# Nanobody design against a DUF2147 domain-containing protein

The target is a DUF2147 domain-containing protein from a Bacteroidota bacterium.

Target sequence: MKSQRLIGILFILMAGKGVPAQSIEGVWKGTSSCQIKSSPCRDEIVVYHISKDSTGKSYEVIANKMVEGKEEHMGTLNFTYDDKQKVFVSVDSARNARWDFKLTGNAMKGTLMYKGDLYRLVDVKKEN

Starting nanobody, numbered sequentially rather than by an antibody scheme: QVQLQESGGGLVQAGGSLRLSCAAAGRTSSIYFMGWFRQAPGKEREFVGTMSWNGRELYYADSVKGRFIISRDNAKNTVYLQMNSLKPEDTAVYYCAAVLLYGLILVPEVYWGQGTQVTVSS

All structures and effects on binding described here are predicted by a model, not measured in the laboratory.

## CDR3 along the target's strands

The first mutant carries G103S in CDR3, where the binder's Gly103 makes a backbone-to-backbone hydrogen bond with the target's Thr76. It is superior by the score and becomes the parent sequence, the design on which later mutants are built and against which they are compared. Ser103 keeps the same bond and adds no contact. Serine is less flexible than glycine, so it may steady the loop.

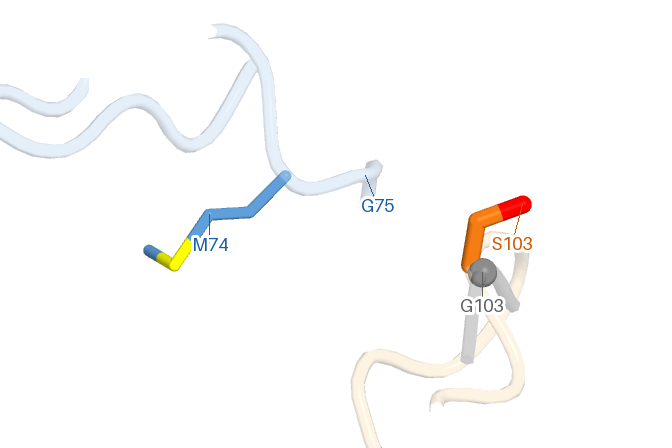
G103S near the target's Met74 and Gly75, with the old side chain in gray, the new one in orange and target residues in blue. The close-ups each come from a single predicted structure, whose polar contacts are dashed; some don't hold up in repeat predictions, and the text doesn't count them.

I105M replaces an isoleucine that rests against the target's Asp92 and hydrogen-bonds through its backbone to the target's Trp99. The score is essentially unchanged, so Ile105 stays. Methionine keeps both interactions, reaches the target's Ser90 and Val91, and adds a backbone bond to Thr76. Touching more of the target does not necessarily improve a design.

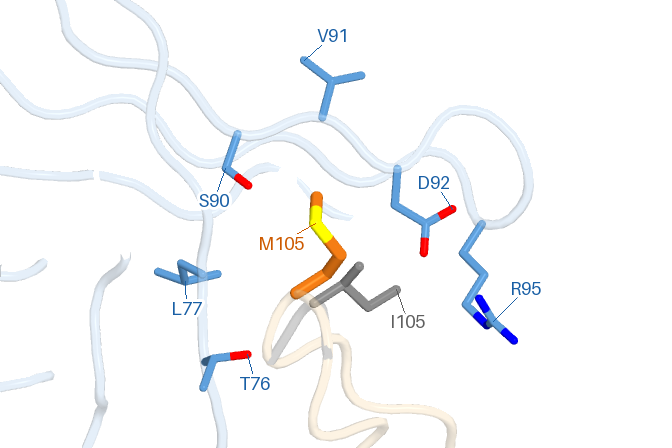
I105M with the target's Thr76, Leu77, Ser90, Val91, Asp92 and Arg95.

P108W changes a proline that lies against the target's Tyr119 and makes a backbone hydrogen bond to its Tyr114. This mutant is superior by the score, and Trp108 is carried forward. The tryptophan meets the target's Cys41 and Met74, and the backbone bond now goes to Tyr119. The binder's Ile105 also gains the target's Ala97 and Tyr114, although Tyr32 and Phe37 of the binder give up some contacts. The large ring probably fills nonpolar space that proline cannot reach.

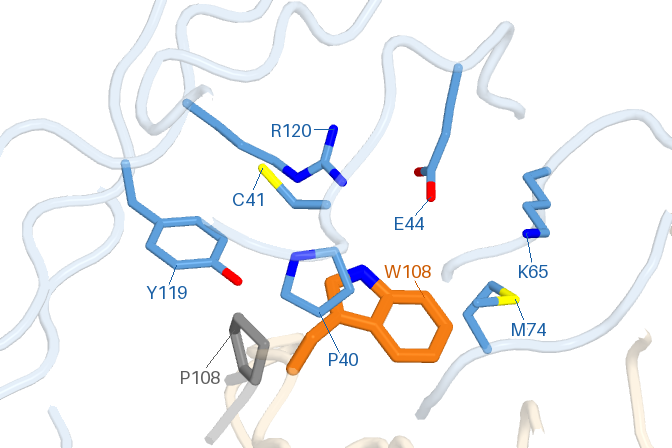
P108W with target residues including Pro40, Cys41, Met74 and Tyr119.

In L106H, the outgoing leucine sits among the target's Met74, Leu77 and Trp99. By the score, the mutant is inferior to the parent sequence. Histidine keeps Met74 and Trp99 and hydrogen-bonds to the target's Glu44, but it loses Leu77, and the binder's Val107 parts from the target's Tyr119. The new bond apparently does not repay the cost of putting a polar ring in a hydrophobic site.

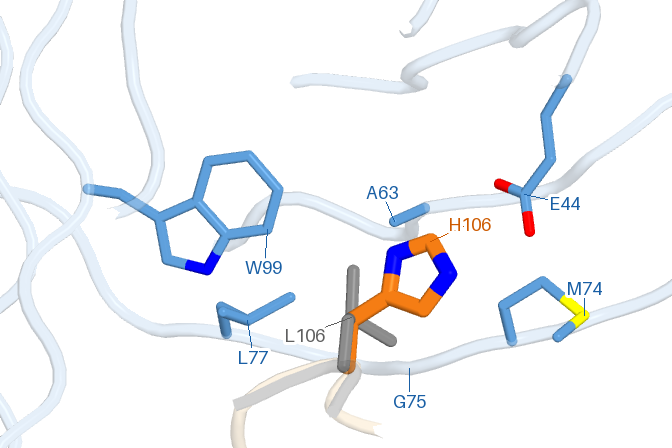
L106H with the target's Glu44, Ala63, Met74, Gly75, Leu77 and Trp99.

## CDR3 near the target's Pro40 and Met74

V99I enlarges the binder's Val99, which touches the target's Pro40. Mutant and parent sequence are about level by the score, and valine is retained. Isoleucine makes the same contact, so its extra carbon seems to be tolerated without being useful.

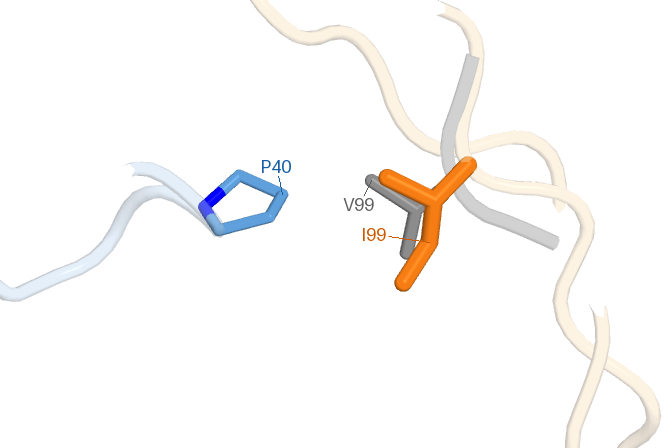
V99I beside the target's Pro40.

L101D puts aspartate in place of a leucine that leans on the target's Met74. The result is far inferior by the score. Asp101 finds no stable partner, and the binder's Trp108 loses Met74 as well. A short, charged side chain is poorly suited to covering methionine, and it likely disrupts the nonpolar cluster there.

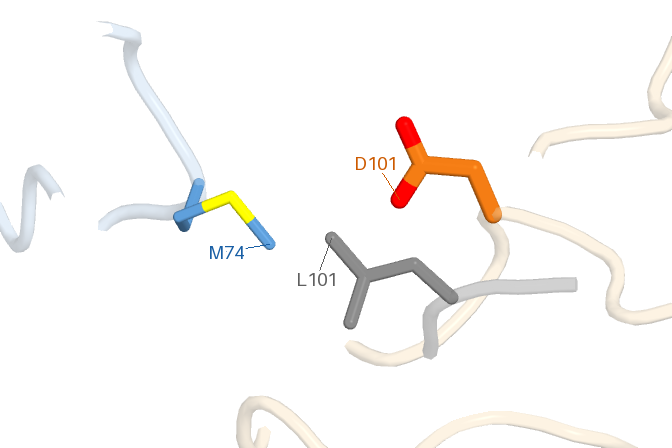
L101D beside the target's Met74.

S103L revisits the binder's Ser103, which only grazes the target from Met74 to Leu77. The score rates this mutant inferior. Leucine brushes the same stretch just as lightly, so contacts do not explain the difference. Since serine outranks both glycine and leucine, the position may suit a small polar side chain that limits backbone motion.

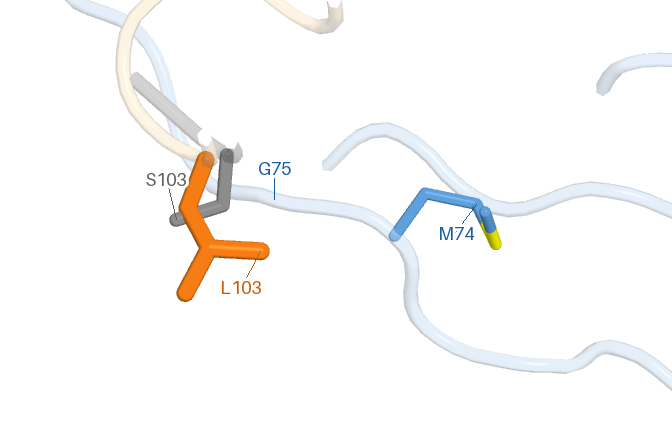
S103L near the target's Met74 and Gly75.

## CDR2 and CDR1

Y59G removes the side chain of a CDR2 tyrosine that lies against the target's Arg42. It proves inferior by the score. Gly59 has no lasting contact with the target, and a new hydrogen bond from the binder's Tyr32 to the target's Glu72 does not compensate. The ring is probably a useful surface for arginine, though glycine may also loosen the binder's backbone.

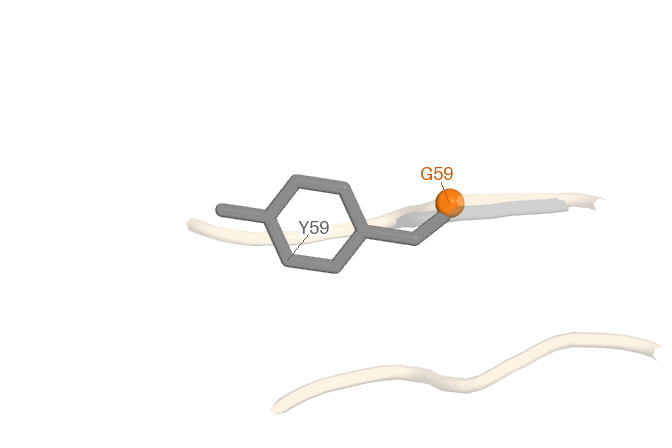
Y59G, with the old binder laid onto the new pose and no target residue close enough to draw.

E57Y alters a CDR2 glutamate that forms a salt bridge with the target's Lys65 and touches its Val67. The mutant comes out inferior by the score. Tyrosine keeps Val67 and hydrogen-bonds to the target's Glu72, while the binder's Asn54 loses its own bond to that residue. The vanished salt bridge is the likeliest cost.

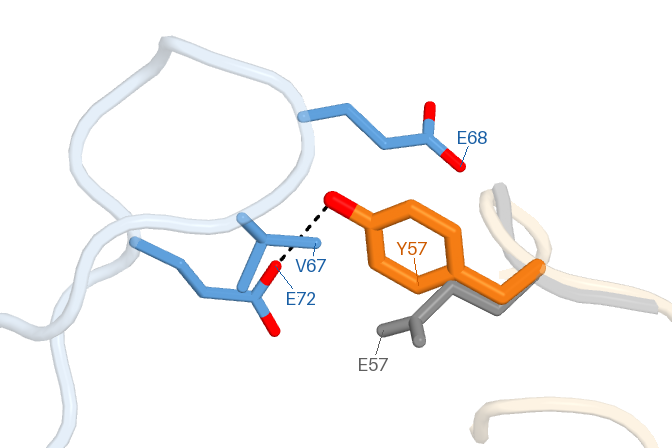
E57Y, with the old binder laid onto the new pose, near the target's Val67, Glu68 and Glu72.

Y32F takes the hydroxyl off a CDR1 tyrosine that rests on the target's Met74. By the score it is inferior, and Tyr32 stays. Phenylalanine still touches Met74 and adds the target's Glu72, so the contacts offer no clear explanation. The hydroxyl may suit the charged surroundings, as it bonds to the target's Lys65 or Glu72 in some other models, though not in this parent sequence.

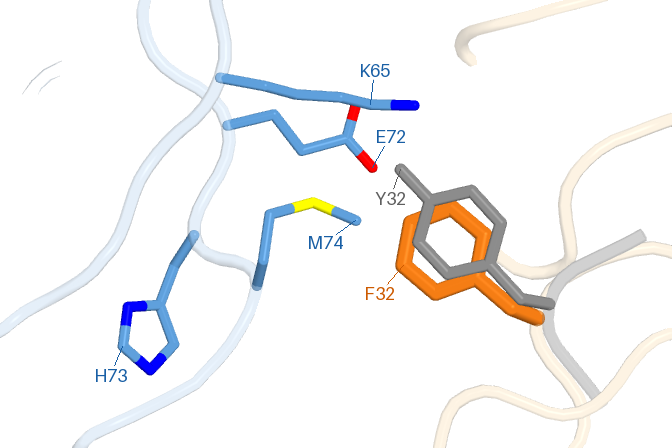
Y32F with the target's Lys65, Glu72, His73 and Met74.

## CDR3 near the target's Tyr114

Y102R changes a binder tyrosine that has no consistent contact with the target. The mutant is far superior by the score and takes over as the parent sequence. Arg102 hydrogen-bonds to the target's Tyr114 and lies against its Arg95, despite their like charges. Elsewhere, the binder's Phe37 regains the target's Ser39 and Pro40, and Tyr32 bonds to the target's Glu72, which loses the binder's Asn54 and Arg56 as partners. Arginine's reach probably turns an idle position into an anchor, and arginines can stack against each other despite their repulsion.

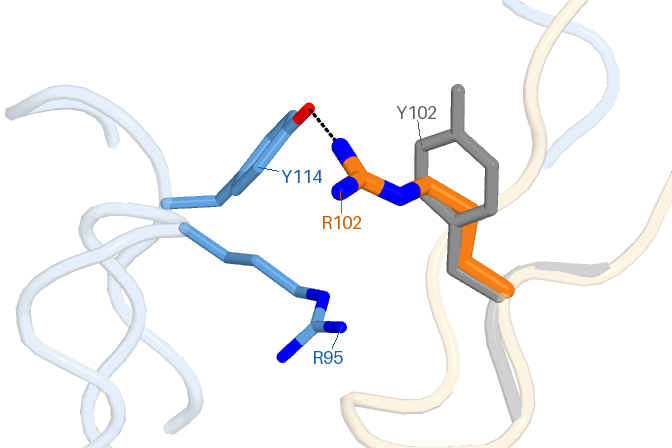
Y102R with the target's Arg95 and Tyr114.

V107R replaces a valine nestled against the target's Tyr114 and Tyr119. This one is far inferior by the score. The model cannot place the mutant with confidence, so no new contacts can be trusted. A long, charged side chain plausibly does not fit a site that suits a compact nonpolar one.

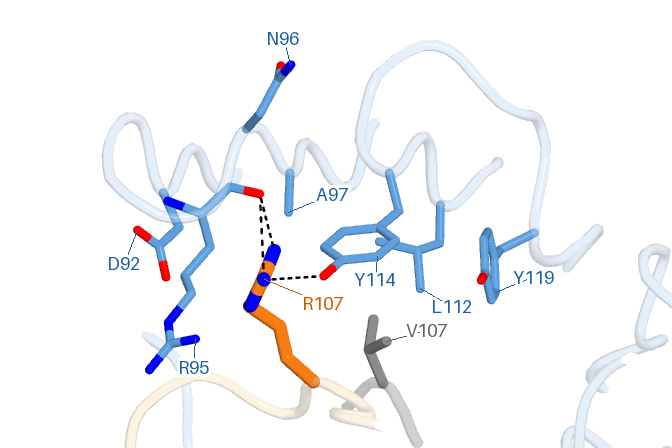
V107R with target residues including Arg95, Leu112, Tyr114 and Tyr119.

## CDR2 at the target's Glu68

R56K swaps a binder arginine that both touches the target's Glu68 and forms a salt bridge with it. The score barely moves, and Arg56 remains. Lysine stays in contact with Glu68 but lacks the bridge, which suggests that this ion pair contributes little, although the positive charge is still present.

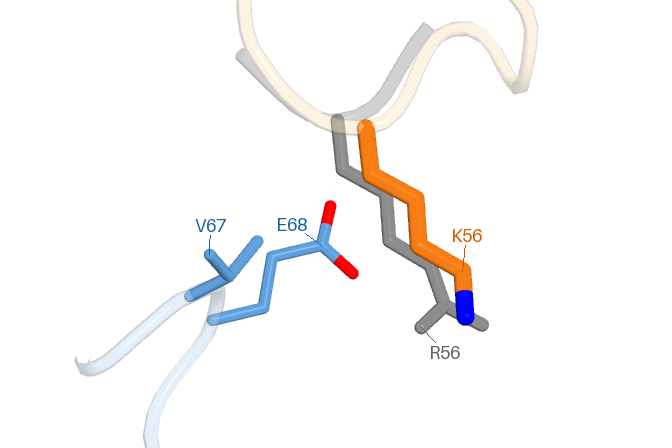
R56K near the target's Val67 and Glu68.

## CDR3 around the target's Tyr119 and Arg95

V107S puts a small polar residue where the binder's Val107 meets the target's Tyr114 and Tyr119. By the score, it is far inferior to the parent sequence. Serine touches only Tyr114, and the binder's Trp108 loses its backbone bond to Tyr119. Extra contacts from the binder's Leu106 to the target's Ala63 and Gly75 do not rescue it. Taken with the arginine mutant, this suggests that the site needs nonpolar bulk, perhaps also to hold the adjoining backbone in place.

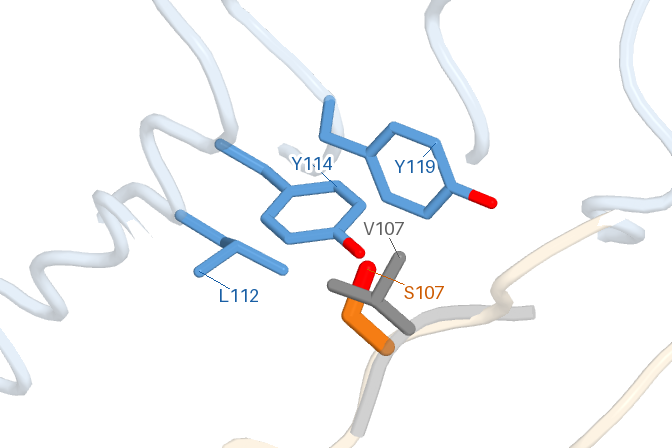
V107S with the target's Leu112, Tyr114 and Tyr119.

L104Y changes a leucine that only skims the target's Thr76, Leu77 and Arg95. The mutant is comparable by the score and is not kept. Tyrosine makes similarly faint contact with Leu77 and Arg95, so this side chain probably has little part in the interface.

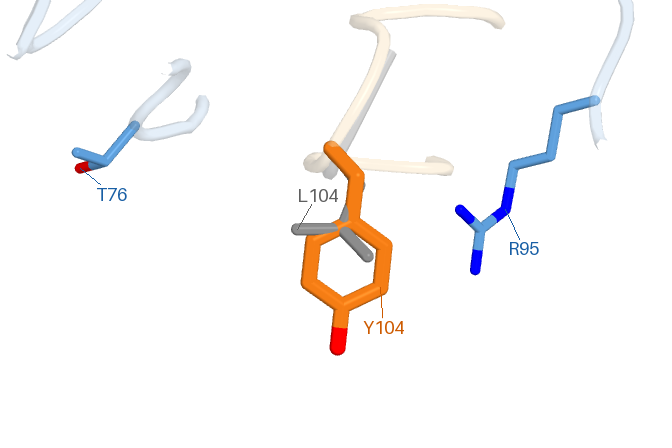
L104Y near the target's Thr76 and Arg95.

## CDR1 at the target's Glu72

Y32I replaces the binder's Tyr32, which in this parent sequence hydrogen-bonds to the target's Glu72 and lies against both Glu72 and Met74. The score marks it as far inferior. Isoleucine holds no steady contact, and the binder's Phe47 and Arg56 lose the target's Arg42 and Glu68, respectively. Phenylalanine cost less, although in an earlier parent sequence, so both the ring and its hydroxyl seem to matter.

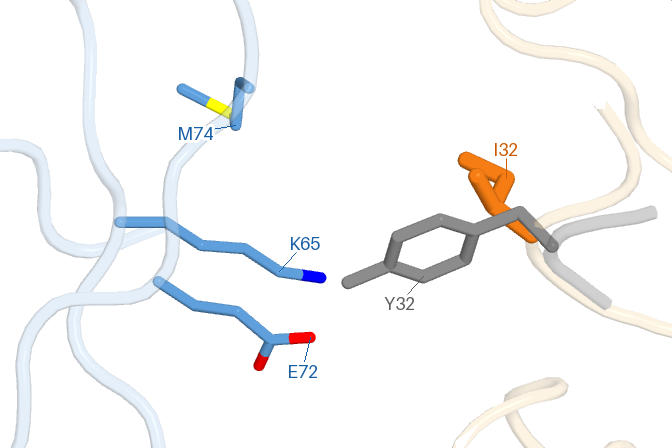
Y32I with the target's Lys65, Glu72 and Met74.

## What this target wants

The best design combines G103S, P108W and Y102R. It is far superior to the starting nanobody by the score, and its interface is predicted with confidence.

Final sequence: QVQLQESGGGLVQAGGSLRLSCAAAGRTSSIYFMGWFRQAPGKEREFVGTMSWNGRELYYADSVKGRFIISRDNAKNTVYLQMNSLKPEDTAVYYCAAVLLRSLILVWEVYWGQGTQVTVSS

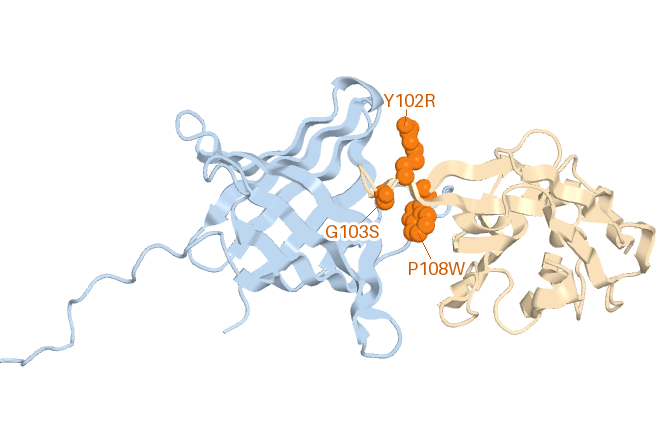
The whole final complex, with the target in pale blue, the binder in pale orange and the side chains that differ from the start as orange spheres.

The predictions favor a hydrophobic CDR3 core, with the binder's Leu101, Leu106 and Trp108 gathered on the target's Met74 and its Val107 against the target's Tyr114 and Tyr119. They also favor arginine at binder position 102, reaching the target's Tyr114 and Arg95, and serine at 103. Outside CDR3, they prefer tyrosine at 32 for the target's Glu72 and Met74, glutamate at 57 for its Lys65, and tyrosine at 59 for its Arg42. The framework residues Phe37 and Phe47 touch the target's loop from Ser39 to Arg42 but are untested.

Binder positions 56, 99, 104 and 105 each accept the one substitution tried, with no predicted gain. The changes to avoid, according to the model, are polar or charged side chains at 101, 106 and 107, leucine at 103, and loss of either tyrosine or of the salt bridge to the target's Lys65.